A phenylalanine in a loop, with a valine, a proline and several charged residues nearby, marks the binding site on the target, a Cupin 2 conserved barrel domain-containing protein from Actinomycetota. Its partner here is a helical minibinder of 84 residues. Every structure and binding outcome described below is computed, not measured.

Target sequence: METKDLRDLVRFAEEGPRHGTVFESAHLWSEVVCLDRAQELGPIADPDSDGLCLLLAGQVAVQVGRGRRRLGQWGTVLVPAGSELTIRNASIEPAVILLVAAPPPTPRPISE

Starting binder: SPRMPALQDLKNLAVAILLATDPEKAKRRFRRMAERFRGEDRRIVDEHLREYERLVRAGASSEEYQALAHRLLAAIRALEEAGR

In silico complex, binder last:
Amino acid sequence: METKDLRDLVRFAEEGPRHGTVFESAHLWSEVVCLDRAQELGPIADPDSDGLCLLLAGQVAVQVGRGRRRLGQWGTVLVPAGSELTIRNASIEPAVILLVAAPPPTPRPISE
Amino acid sequence: SPRMPALQDLKNLAVAILLATDPEKAKRRFRRMAERFRGEDRRIVDEHLREYERLVRAGASSEEYQALAHRLLAAIRALEEAGR
């Protein structure tokens, strides 16, 4: 049995977003992404994987394809395969995000 | 600069506290991190550490820990700005 406390993966850097791998298996990939103020992730997409974005702390602006929405803590959004995901922290507060994709995406499209 | 990495590590801790990390573990980590600061920075960090220690002794609520985490994040932002 593998377990992790996601709080141990929380890292921020001035240079840009920080990523921490949670789990990767044959069918599932997951990571924590930390966005300090003004940082953003994406645009990223994978043609074969659906994604789940869950906000653990802070608030962000999310764009999935052409749709836009603000997410606060516990907010989630589905990223259908082939749709572009962009997440931007326009708040002064740090943001912590869990990303999950199934099947695992091809290397680097979401974890950049 | 060793100052900016220390502020980033303290920010990491502040967010862990906000996310309800174990208070005794966070207290030990906070003490170690405070030692990395000098002068006025150290005074400010120690002020928040002493408040955190009081909350831990009192068995503070989640809301009280979260309020302290937000104050610590604000202090870190001010220190980052002053270090420019």

The binder's first helix lies against target Val10, Phe12 and Pro94, with further contacts from the following loop and the second and fourth helices. Each round makes substitutions in the baseline, the best binder so far.

Round 1 combines V15I+L19F in the first helix. Binder Val15 rests against target Val10, Phe12 and Pro94, while binder Leu19 touches target Arg7 and hydrogen-bonds to it through the backbone. Predicted affinity falls sharply, and no reliable complex emerges. Both side chains grow, so crowding is plausible, but their effects cannot be separated here.

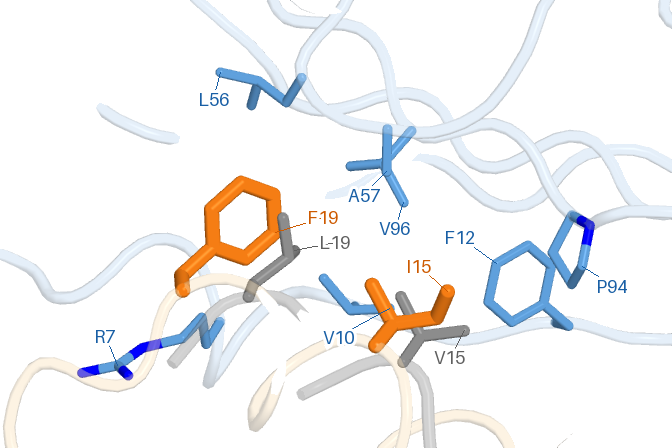
V15I+L19F near target Arg7, Val10, Phe12 and Pro94, with old side chains gray, new ones orange and target residues blue. Dashes in these pictures mark polar contacts in a single prediction; a bond that most other predictions lack is treated as absent in the text.

Round 2 tries A16V, at a first-helix alanine that only grazes target Arg7. Predicted affinity falls. The binder's placement becomes uncertain, perhaps because valine is bulkier than alanine and less suited to a helix.

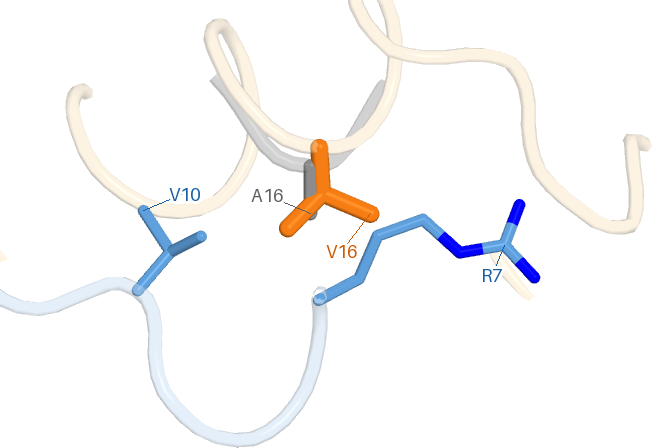
A16V beside target Arg7 and Val10.

In round 3, L19D puts an acid in place of the leucine lying against target Arg7. The result is a steep fall in predicted affinity, with no dependable binding arrangement. Although aspartate could in principle pair with arginine, the position seems to need leucine's nonpolar surface.

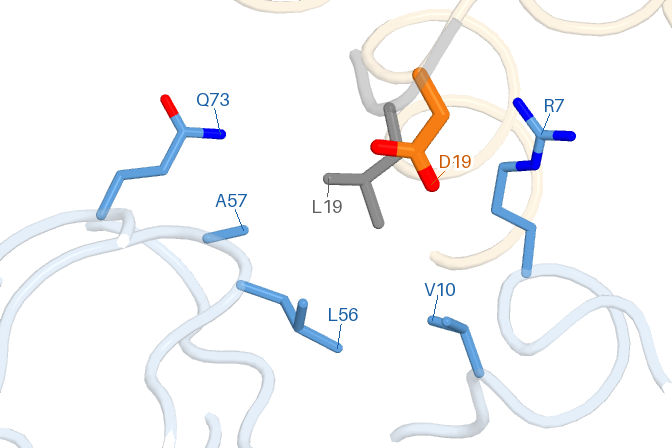
L19D laid onto the earlier design's pose, near target Arg7, Leu56 and Ala57.

Round 4 makes V15M, changing the valine that meets target Val10, Phe12 and Pro94. Predicted affinity falls a long way, and the model cannot place the binder with confidence. Methionine is also hydrophobic, so its length and shape are the likely trouble.

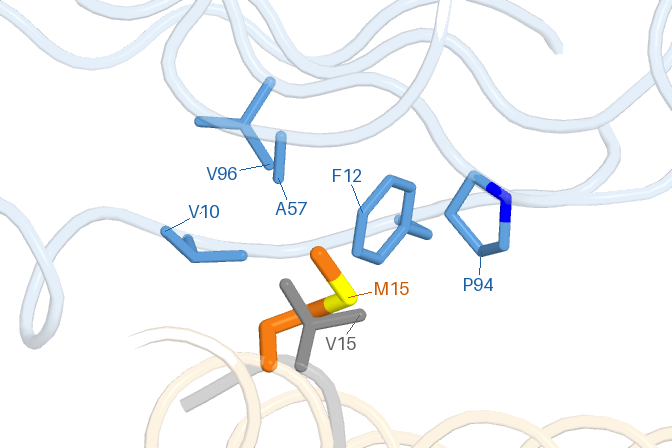
V15M among target Val10, Phe12, Pro94 and Val96.

Round 5 brings Q8F to the early part of the first helix, where the glutamine touches target Ala13. Predicted affinity rises, and Q8F joins the baseline. The new ring contacts target Phe12, Ala13 and Glu14, probably helping by covering more of that loop.

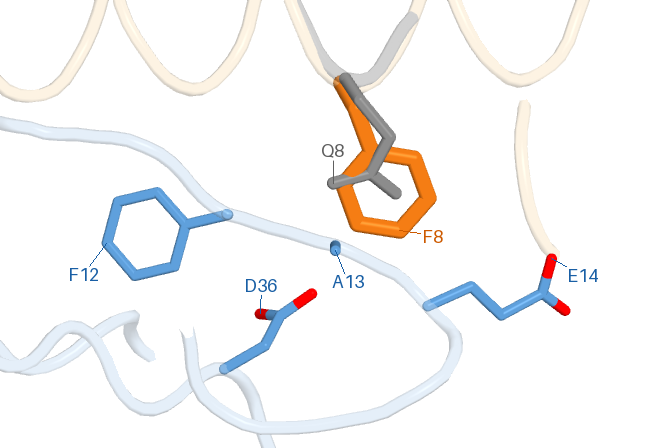
Q8F with target Phe12, Ala13, Glu14 and Asp36.

Round 6 tests V15A, shortening the side chain that faces target Val10, Phe12 and Pro94. Predicted affinity falls heavily. No trustworthy complex is found, which suggests that a single methyl group leaves this hydrophobic patch underfilled.

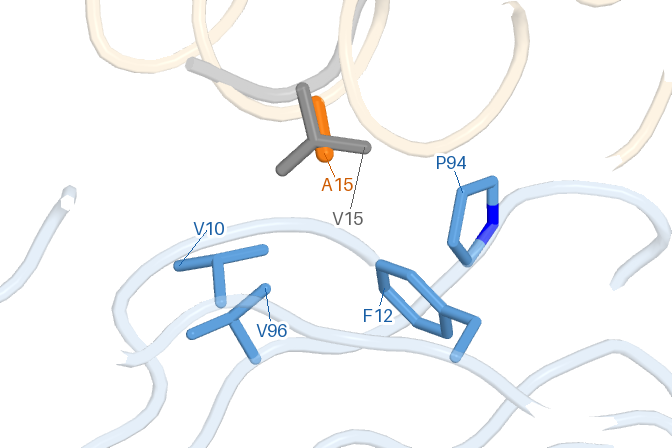
V15A facing target Val10, Phe12, Pro94 and Val96.

In round 7, N12A replaces a first-helix asparagine that touches target Arg11 and hydrogen-bonds to the backbone of target Phe12. Predicted affinity rises greatly, so the baseline becomes Q8F+N12A. Binder Ala12 now sits against target Val10 and Phe12. A small, helix-favoring side chain may let the surfaces settle together, outweighing a hydrogen bond whose partners must first give up water.

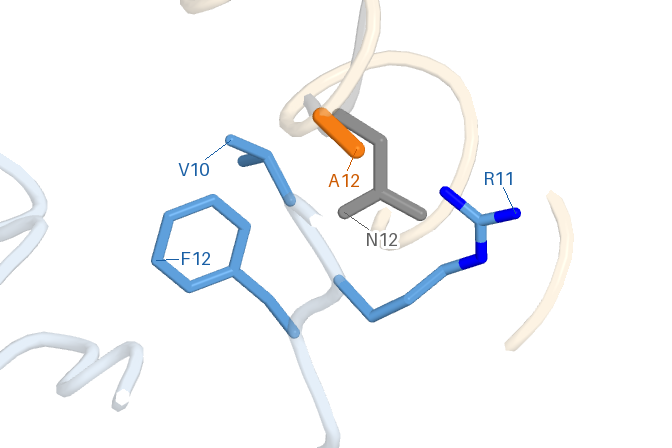
N12A next to target Val10, Arg11 and Phe12.

Round 8 pairs F8V+T21D. Binder Phe8 covers target Phe12, Ala13 and Glu14, and Thr21, in the binder loop after the first helix, leans on target Arg7. Predicted affinity is about level, and the baseline stands. Binder Val8 reaches only target Phe12. Binder Asp21 forms a salt bridge with target Arg7 but lies near the like charges of target Asp5 and Asp8, while binder His70 gains a hydrogen bond to target Glu93. Gains and losses may cancel.

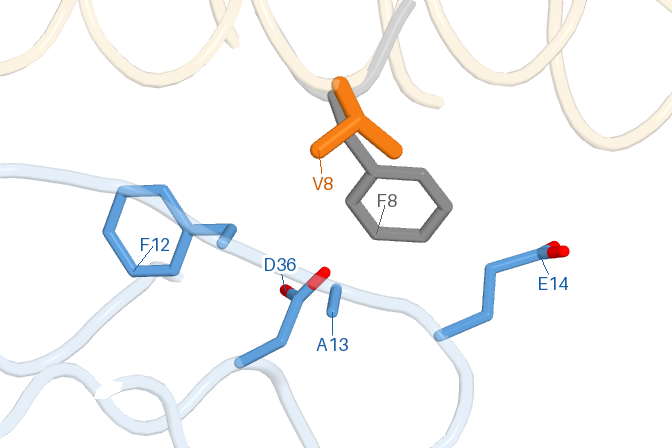
F8V near target Phe12, Ala13, Glu14 and Asp36.

Round 9 takes L19F alone. In this baseline the leucine touches target Arg7 and Ala57 and retains its backbone hydrogen bond to that arginine. Predicted affinity falls sharply, leaving the binding geometry unresolved. The rigid ring probably does not fit, and together with L19D this suggests that both shape and nonpolar character matter here.

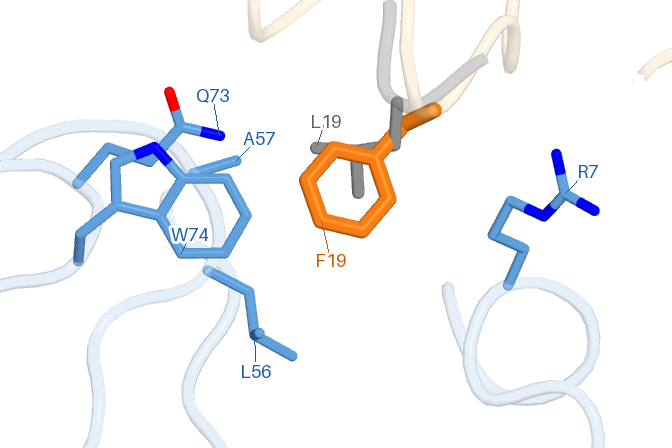
L19F with target Arg7, Leu56, Ala57, Gln73 and Trp74.

Round 10 moves to the second helix with K25R, where the lysine forms a salt bridge with target Asp8. Predicted affinity hardly moves, and lysine stays. Arginine makes the same bridge, so either positive group appears to serve.

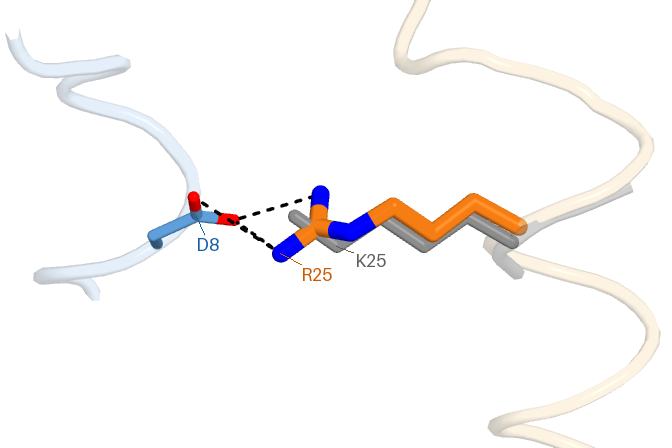
K25R opposite target Asp8.

Round 11 applies A16L to the alanine that brushes target Arg7. A large fall in predicted affinity follows. The new leucine finds no consistent partner, and binder Leu19 loses its hydrogen bond to target Arg7 along with its packing against Arg7 and Ala57. Since leucine suits helices well, added bulk is the simpler explanation for both this result and A16V.

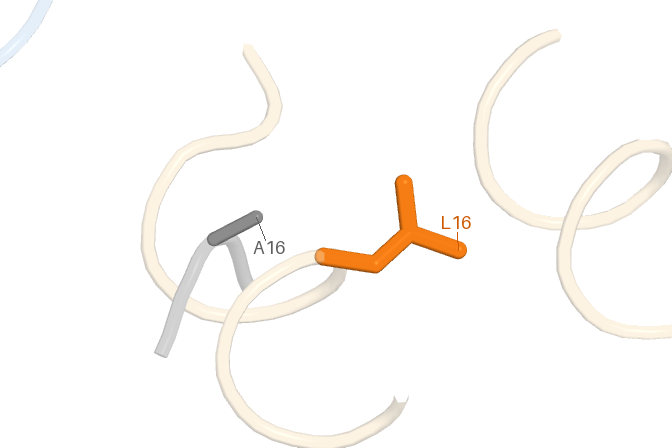
A16L with the old binder laid onto the new pose, and no target residue close enough to be drawn.

In round 12, A12M lengthens the binder side chain that lies against target Val10 and Phe12. Predicted affinity falls steeply, and the model gives no convincing complex. With alanine outperforming both asparagine and methionine, space here is probably tight.

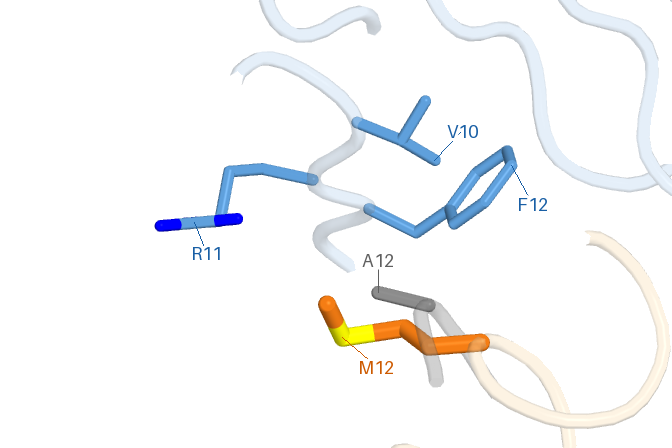
A12M beside target Val10, Arg11 and Phe12.

Round 13 combines V15F+A20E. Binder Val15 contacts target Val10, Phe12 and Pro94, and the backbone of Ala20, in the binder loop, hydrogen-bonds to target Arg7. Predicted affinity falls far below the baseline, with no reliable placement. Earlier results at position 15 cast suspicion on the ring, though this pair cannot assign blame.

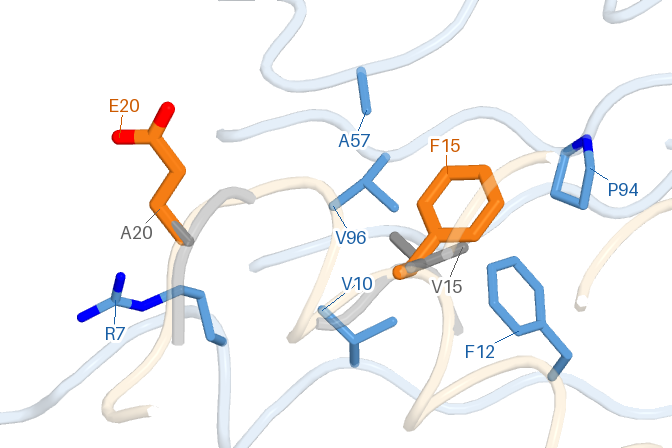
V15F+A20E near target Arg7, Val10, Phe12 and Pro94.

Round 14 makes A20G+T21A in the binder loop, where Ala20 hydrogen-bonds through its backbone to target Arg7 and Thr21 rests on the same arginine. Predicted affinity rises, and both substitutions enter the baseline. Binder Gly20 preserves the hydrogen bond, while Ala21 scarcely reaches the arginine. The contacts do not explain the gain. Glycine might allow a more relaxed turn, but neither substitution is tested alone.

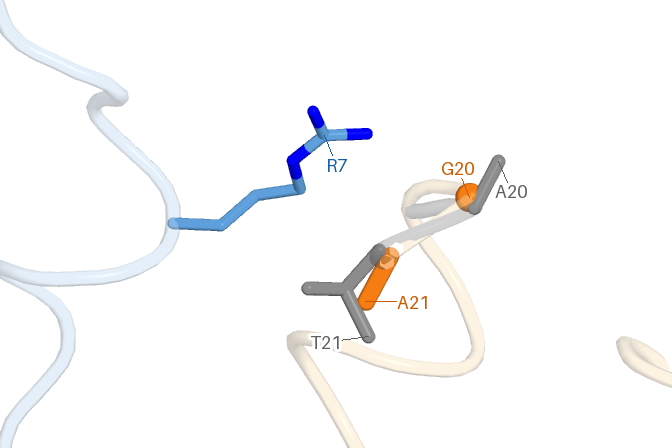
A20G+T21A around target Arg7.

Round 15 tries K11R in the first helix, where the lysine lies along target Phe12, Asp36 and Pro94 and forms a salt bridge with that aspartate. Predicted affinity is essentially unchanged, so the baseline keeps lysine. Arginine preserves these contacts, and binder Phe8 now also touches target Asp36. Binder Arg77 switches its salt bridge from target Glu93 to Asp36 and approaches the like charge of target Arg37, apparently an even trade.

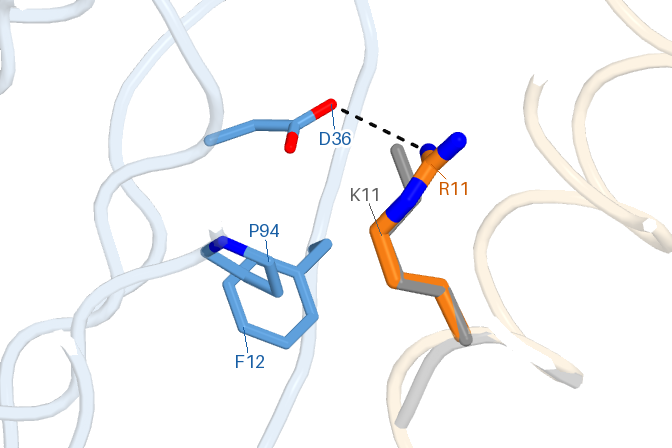
K11R with target Phe12, Asp36 and Pro94.

Round 16 isolates V15F, at the valine seated on target Val10, Phe12 and Pro94. Predicted affinity falls sharply. The ring touches target Phe12, Ala57, Pro94 and Val96 but gives up Val10, and binder Leu73 in the fourth helix loses contact with target Pro94. The larger residue seems to reach new neighbors at the cost of the surrounding fit.

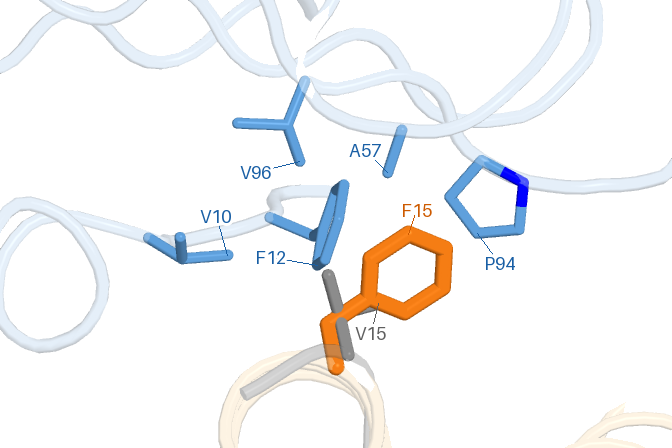
V15F among target Val10, Phe12, Ala57, Pro94 and Val96.

The best design overall is Q8F+N12A+A20G+T21A, the baseline set in round 14. Its interface is modelled with confidence, and its predicted affinity is far above that of the start.

Final binder: SPRMPALFDLKALAVAILLGADPEKAKRRFRRMAERFRGEDRRIVDEHLREYERLVRAGASSEEYQALAHRLLAAIRALEEAGR

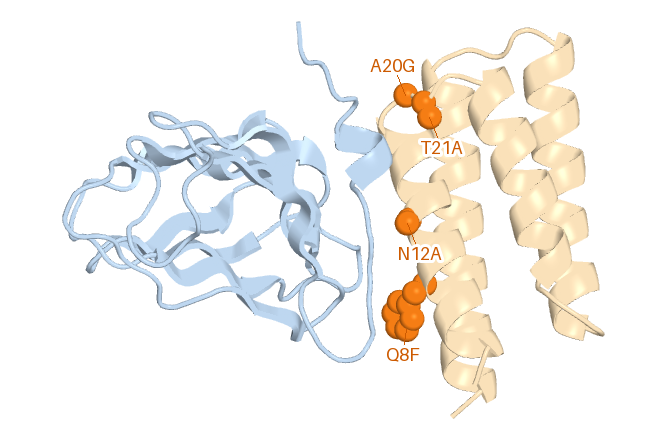
The whole final complex, with the target pale blue, the binder pale orange and side chains that differ from the start as orange spheres.

The predictions favor a helix closely fitted to target Val10, Phe12 and Pro94. On the binder, that means a small alanine at position 12, valine at 15, and a phenylalanine at 8 to cover the target loop from Phe12 to Glu14. Further along, they favor alanine at 16, leucine at 19 against target Arg7 and Ala57, and the glycine-alanine pair at 20 and 21, with the backbones of 19 and 20 hydrogen-bonding to that arginine.

Around this core, binder positions 11 and 25 pair with target Asp36 and Asp8 respectively, and lysine or arginine does about equally well. Binder Leu73 on target Pro94, binder Arg77 on target Ile92 and Glu93, and binder Arg84 with target Glu14 also contribute contacts, though no substitution tests them. The changes to avoid, by these predictions, are extra bulk at binder positions 12 and 16, a larger or smaller side chain at 15, and an acid or aromatic ring at 19.